The target is [ribosomal protein bS18]-alanine N-acetyltransferase from Betaproteobacteria.

Target sequence: MQALAFAPMREEDLDWVSAREAELHAHPWSRGNFADSLASGYDAWVLTCDGVSAGYAIVMNVLDEAHLLDIGIVAALQGRGLAMRFLDWLAEGAKARGACDFYLEVRPSNAAALRLYARSGFVEIGRRRGYYPAADGREDAIVMRRTL

Starting binder sequence: GKTEAEKEEEIFKKLALALKEILEKKPSISEAKKEFLVVFRKFLIIHLPDAEEEIILEKLRERLREAGIPEGYIEEIVEEVIKEVFGR

Computed backbone of the complex, before any changes:
Amino acid sequence: MQALAFAPMREEDLDWVSAREAELHAHPWSRGNFADSLASGYDAWVLTCDGVSAGYAIVMNVLDEAHLLDIGIVAALQGRGLAMRFLDWLAEGAKARGACDFYLEVRPSNAAALRLYARSGFVEIGRRRGYYPAADGREDAIVMRRTL
Amino acid sequence: GKTEAEKEEEIFKKLALALKEILEKKPSISEAKKEFLVVFRKFLIIHLPDAEEEIILEKLRERLREAGIPEGYIEEIVEEVIKEVFGR
Repeated sequence: MQALAFAPMREEDLDWVSAREAELHAHPWSRGNFADSLASGYDAWVLTCDGVSAGYAIVMNVLDEAHLLDIGIVAALQGRGLAMRFLDWLAEGAKARGACDFYLEVRPSNAAALRLYARSGFVEIGRRRGYYPAADGREDAIVMRRTL
Repeated sequence: GKTEAEKEEEIFKKLALALKEILEKKPSISEAKKEFLVVFRKFLIIHLPDAEEEIILEKLRERLREAGIPEGYIEEIVEEVIKEVFGR
């Protein structure tokens, strides 16, 4: 069993988080986006696995809703179920804070994320046409919900 | 069930509550705008993905006025929504 630990993201984590974000996503958040999330008081976390930094996530809590704004697992540690365990931990935290639903958006082209979210109890509830920038235009967002 | 208009009204009531919570922290106008735009965009995408731009902007102006936001700042917020949410 891999030992997971969850720590609040701090300013000193942002260089590491930004570097991993740039490696993992075609359209990465900037360091400033992460800094703004901390300044706004969002739930920002760093995951360690067996003492090694393994991932990060940002959750916005508004009224009775939780919104997953970003999540990443270090490439070398993918394929071990870490993202699903992280999502479950985040969902339990959101539920404990009073959220009734957990929302996210994802590109249709991101098949791995779609499989992860479906396995993690998220279901598609809608689409926003042209939400994301893409190489030759715009890409839709798939909106998903997990009931807590 | 609820009509589309009833859903829109319910969501804008929630947005008004979120705006009130932001303003209770007594932030600068720049801070309040930044935080509200994140919430606003997420609520529209999640709950009102098919709503027409003109209707959304009319309701946004109404709620900002009700919250006491001066017209000059309302126009700044609306311009940011057009750019960030509707992509223009």

Every structure and outcome here comes from a computational model, so the effects are plausible predictions that nobody has measured.

The first candidate changes the binder's histidine 47 to serine, which in this model appears to leave it much worse at binding. His47, on the binder's second helix, hydrogen-bonds to the target's Glu65 and rests against Tyr103. Serine is probably too short to reach them, and it keeps no lasting contact. Other contacts shift too, including a lost salt bridge from binder Lys34 to target Asp36. The starting design remains the parent, the best design so far.

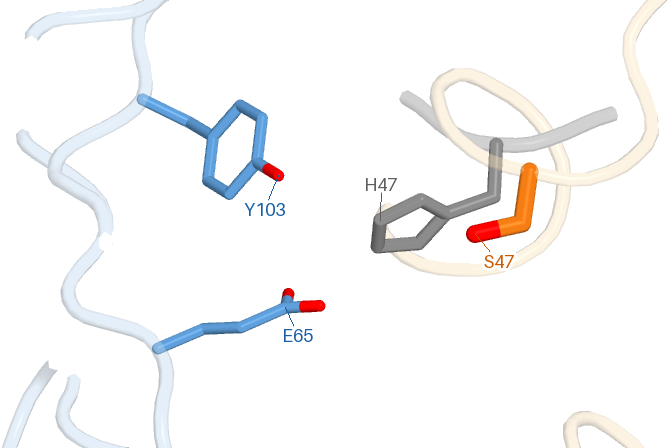
Histidine 47 to serine, with the old side chain in gray, the new one in orange, and the target's Glu65 and Tyr103 in blue. Here and below, any dashes link polar atoms that lie close in one sampled model; the discussion ignores those that don't recur across predictions.

With isoleucine 46 to leucine, the binder is predicted to hold the target about as firmly as before. Both side chains lie against the target's Tyr103 and Val143, and leucine trades contact with Glu105 for His67. Their similar size and greasiness may explain the tie. The parent keeps isoleucine.

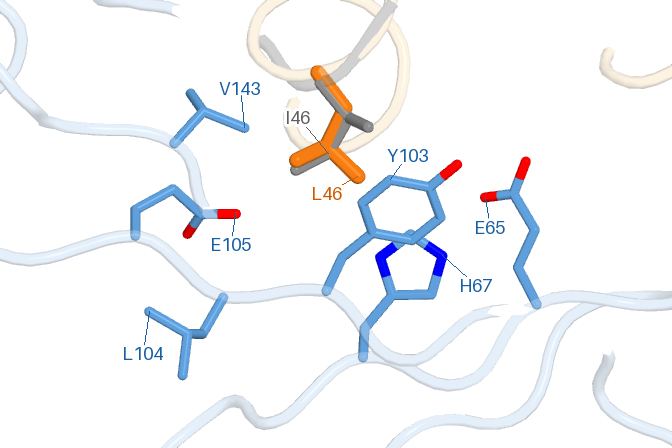
Isoleucine 46 to leucine, with target residues including His67, Tyr103, Glu105 and Val143.

The binder bearing histidine 47 to asparagine is expected to stick less well than the parent. Asparagine can form hydrogen bonds, yet it too loses the target's Glu65 and Tyr103. New contacts from the binder's first helix to target Leu63 apparently fail to compensate. This site seems to favor histidine's reach and flat ring, and His47 stays.

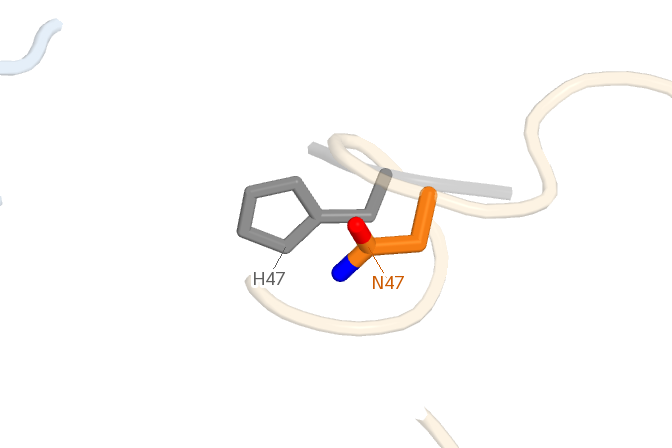
Histidine 47 to asparagine, with the old binder overlaid on the new pose and no target residue near enough to draw.

Changing lysine 42 to histidine improves modelled binding. Lys42, on the second helix, lies against the target's Met60 and Leu69 and forms a salt bridge with Glu105. Histidine keeps those nonpolar neighbors and hydrogen-bonds to Glu105 instead. A compact, mostly neutral ring may suit this partly greasy spot better than a flexible, charged chain. This candidate becomes the parent.

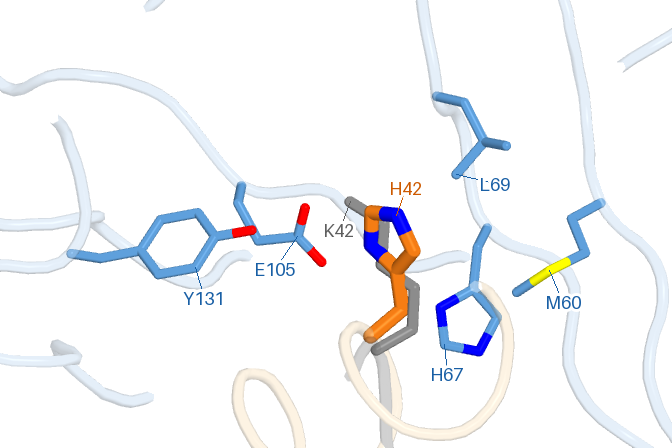
Lysine 42 to histidine, with target residues including Met60, Leu69 and Glu105.

With isoleucine 46 to glutamine, the predicted hold on the target is far weaker. In the current parent, isoleucine nestles among the target's His67, Tyr103, Glu105 and Val143, whereas glutamine only grazes Tyr103 and Ile125. A polar amide seems a poor substitute for hydrocarbon here, and the mutation is dropped.

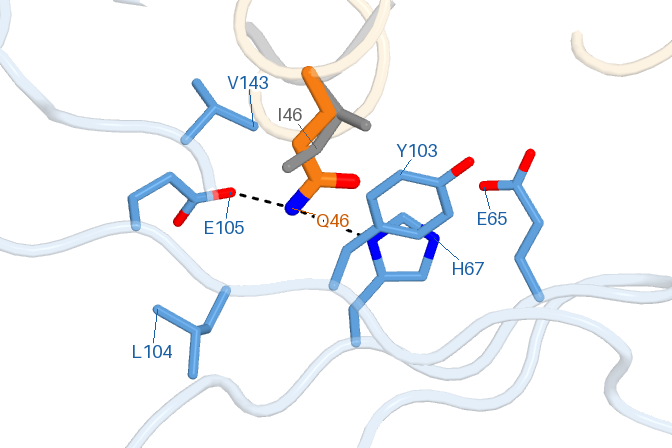
Isoleucine 46 to glutamine, with target residues including His67, Tyr103, Glu105 and Val143.

The binder carrying glutamate 35 to asparagine is predicted to stick better than the parent. Glu35, also on the second helix, simply leans on the target's Ser40. Asparagine adds hydrogen bonds to the Ser40 backbone and to Tyr42, probably because its short amide can both donate and accept them. Farther along, the backbone at binder Ile45 and Ile46 gains hydrogen bonds to target Arg128, though binder Val85 loses its own. Asn35 is carried forward.

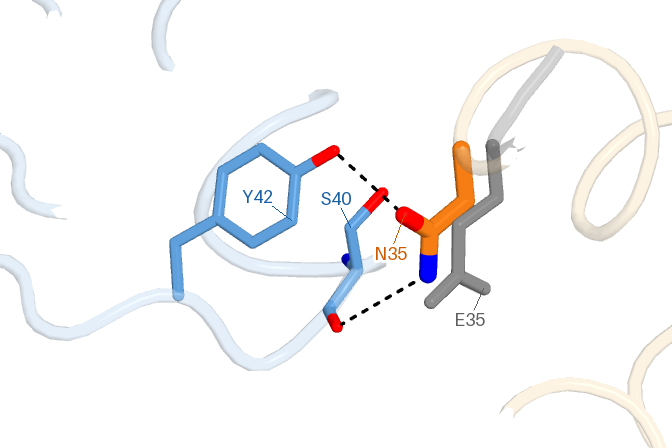
Glutamate 35 to asparagine, with the target's Ser40 and Tyr42.

In this model, arginine 61 to lysine leaves the binder no better or worse at binding. The position is on the third helix, where neither residue keeps contact with the target, and the positive charge is preserved. The parent is unchanged.

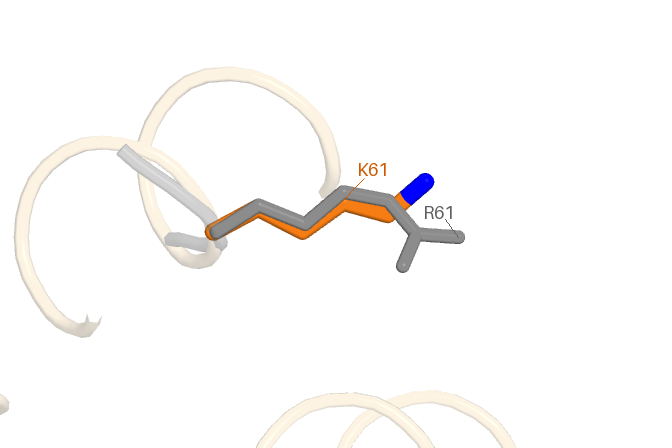
Arginine 61 to lysine, with no target residue near enough to draw.

With leucine 44 to lysine, isoleucine 55 to threonine and arginine 63 to histidine together, the binder is expected to hold the target more firmly. Position 44 is on the second helix and the others are on the third. None touches the target consistently before or after, so contacts do not explain the gain, and no single mutation can take the credit. All three pass into the new parent.

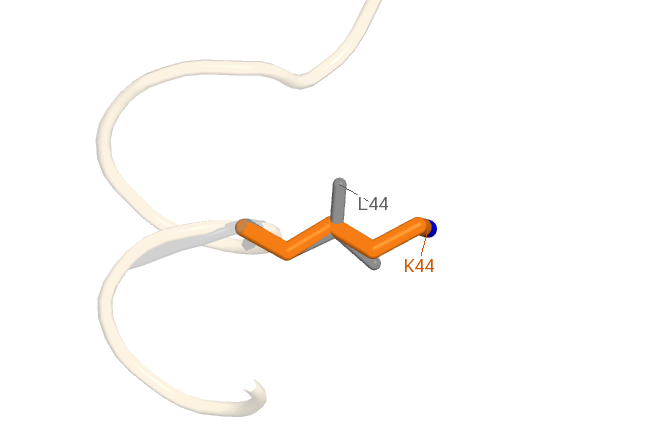
Leucine 44 to lysine, with no target residue near enough to draw.

Swapping lysine 34 to phenylalanine gives a binder predicted to stick less well. The ring still touches the target's Asp36 but cannot form lysine's salt bridge. Next door, binder Asn35 gains a hydrogen bond to target Ser40 while losing its hold on Tyr42. Either loss could contribute, and Lys34 stays.

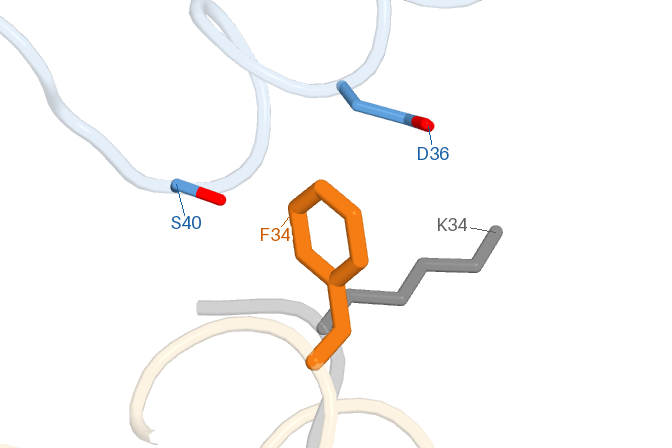
Lysine 34 to phenylalanine, with the target's Asp36 and Ser40.

The next candidate combines alanine 18 to aspartate, glutamate 21 to alanine and asparagine 35 to aspartate, and modelled binding falls sharply. The binder adopts a different pose. On its first helix, Asp18 meets the target's Leu63, which position 21 only brushes before and after. Asp35 leaves target Ser40 and Tyr42 for Val62. Losing the amide's hydrogen bonds is a plausible cause, but the mutations cannot be separated, and none is kept.

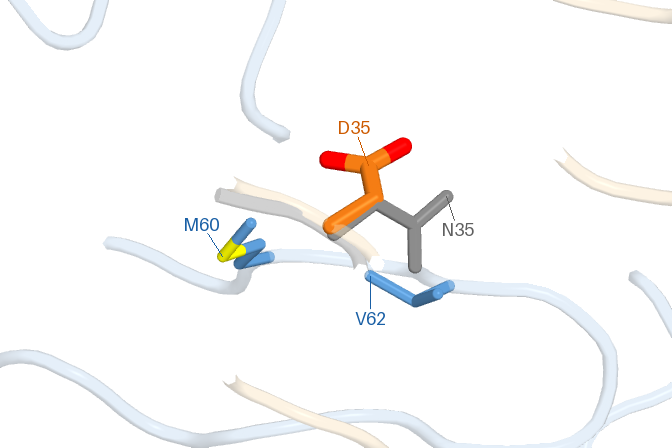
Asparagine 35 to aspartate, with the old binder overlaid on the new pose and the target's Met60 and Val62 shown.

With lysine 14 to arginine, asparagine 35 to glutamate and histidine 42 to arginine, the computed hold is much weaker. Arg14, on the first helix, preserves lysine's salt bridges to the target's Asp64 and Glu65, and Arg42 forms one with Glu105. Glu35, however, touches target Tyr42 without hydrogen-bonding to it, and binder Lys34 loses target Asp36. Positions 35 and 42 both return to long, charged side chains like those replaced earlier, which may explain the drop. The parent stands.

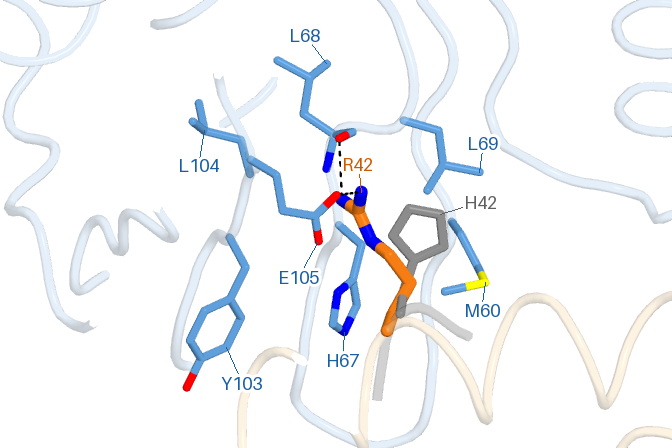
Histidine 42 to arginine, with target residues including Met60, His67, Leu69 and Glu105.

The binder bearing lysine 14 to tyrosine, leucine 17 to alanine and asparagine 35 to arginine is predicted to stick far less well than the parent. Tyr14 and Ala17 still touch the target's Leu63, but the salt bridges to Asp64 and Glu65 vanish with lysine's charge. Arg35 rests on target Ser40 and gives up Tyr42. The damage could come from either patch or both, and the set is discarded.

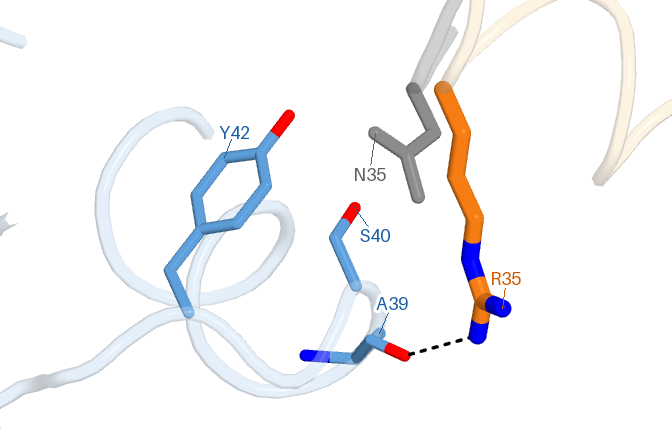
Asparagine 35 to arginine, with the target's Ala39, Ser40 and Tyr42.

In this model, alanine 18 to tryptophan, lysine 34 to asparagine and asparagine 35 to valine together make the binder much worse at binding. The large Trp18 covers the target's Val62 and Leu63, but positions 34 and 35 both lose steady contact, and binder Val38 slips off target Tyr42. The added nonpolar surface seemingly cannot replace the lost polar links, although tryptophan's own effect is unknown. The parent is retained.

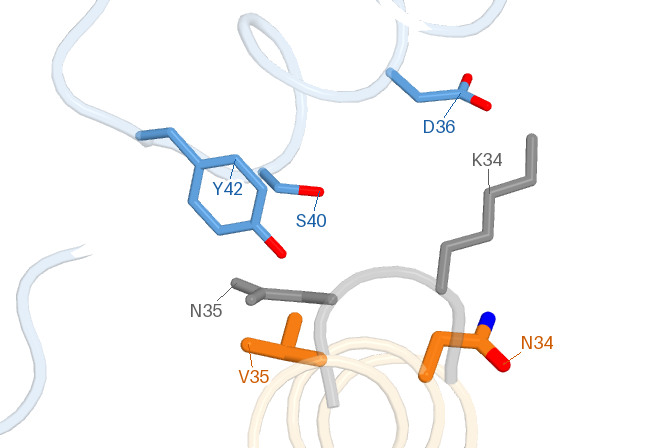
Asparagine 35 to valine and lysine 34 to asparagine, with the target's Asp36, Ser40 and Tyr42.

With alanine 18 to glycine, the predicted hold is about the same. Either residue only skims the target's Val62, so alanine's methyl group probably adds little to the interface. Ala18 stays.

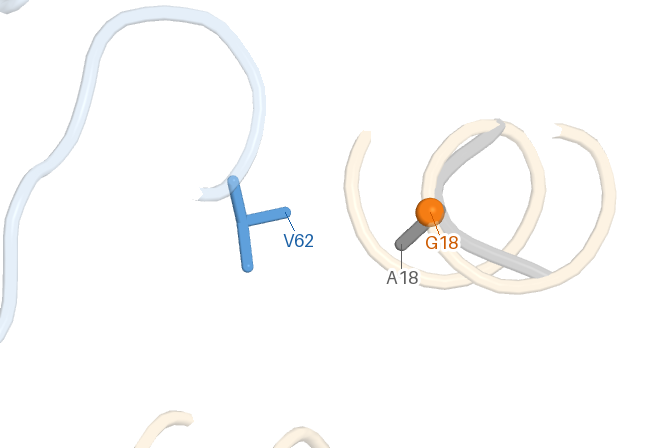
Alanine 18 to glycine, with the target's Val62.

The binder with isoleucine 46 to valine is expected to stick about as well as the parent. Valine keeps the target's Tyr103 and Val143, retains the backbone hydrogen bond to Arg128, and also touches His67. A slightly smaller hydrophobic side chain seems sufficient, but the parent keeps isoleucine.

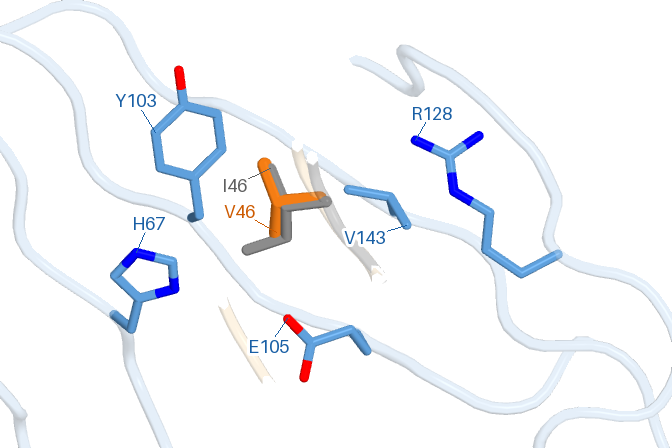
Isoleucine 46 to valine, with target residues including His67, Tyr103, Arg128 and Val143.

Changing isoleucine 46 to arginine makes modelled binding far worse. Arginine keeps isoleucine's partners and adds a hydrogen bond to the target's His67 and a salt bridge to Glu105. Meanwhile, binder Ile45 loses target Glu105, and binder Asn35 loses its backbone hydrogen bond with target Tyr42. Burying a bulky charge may cost more than the new bonds repay, consistent with glutamine also faring badly where leucine and valine are tolerated. The mutation is dropped.

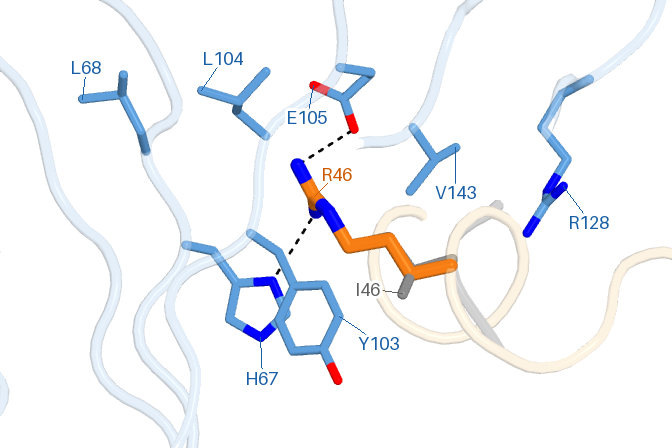
Isoleucine 46 to arginine, with target residues including His67, Tyr103, Glu105 and Val143.

The best design overall is the eighth candidate, which carries Asn35, His42, Lys44, Thr55 and His63. It is predicted to bind far better than the starting design, and the model is confident about its interface.

Final binder sequence: GKTEAEKEEEIFKKLALALKEILEKKPSISEAKKNFLVVFRHFKIIHLPDAEEETILEKLREHLREAGIPEGYIEEIVEEVIKEVFGR

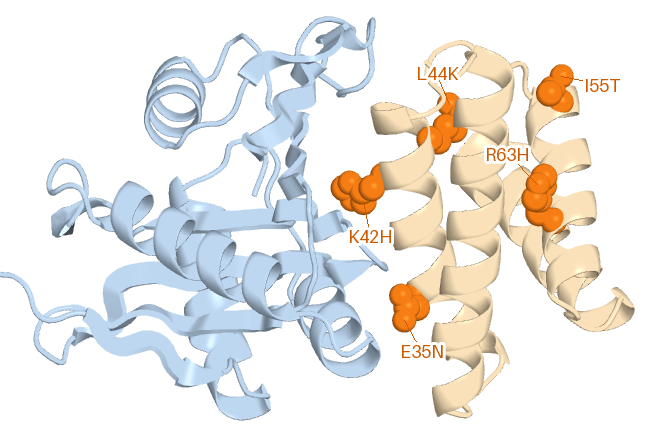
The whole final complex, with the target in pale blue, the binder in pale orange, and side chains that differ from the start as orange spheres.

The predictions favor an interface carried mainly by the binder's second helix. At one end, they favor a positive Lys34 facing the target's Asp36 and a short amide, Asn35, hydrogen-bonding to target Tyr42. In the middle, histidine beats lysine at position 42, against the target's Met60, Leu69 and Glu105. At the other end, position 46 suits isoleucine, leucine or valine against target Tyr103 and Val143, and position 47 suits histidine, which reaches target Glu65.

The binder's Val38, Val39, Phe43 and Ile45 supply further nonpolar contact, though none was varied. On the first helix, Lys14 pairs with the target's Asp64 and Glu65 and Leu17 meets Leu63, but both were changed only alongside other mutations.

The model argues against glutamine or arginine at binder position 46, small polar residues at 47, and phenylalanine at 34. Every candidate that replaces Asn35 also fares much worse, though always with other mutations present. Extra contacts alone, even salt bridges, do not guarantee better predicted binding to this target.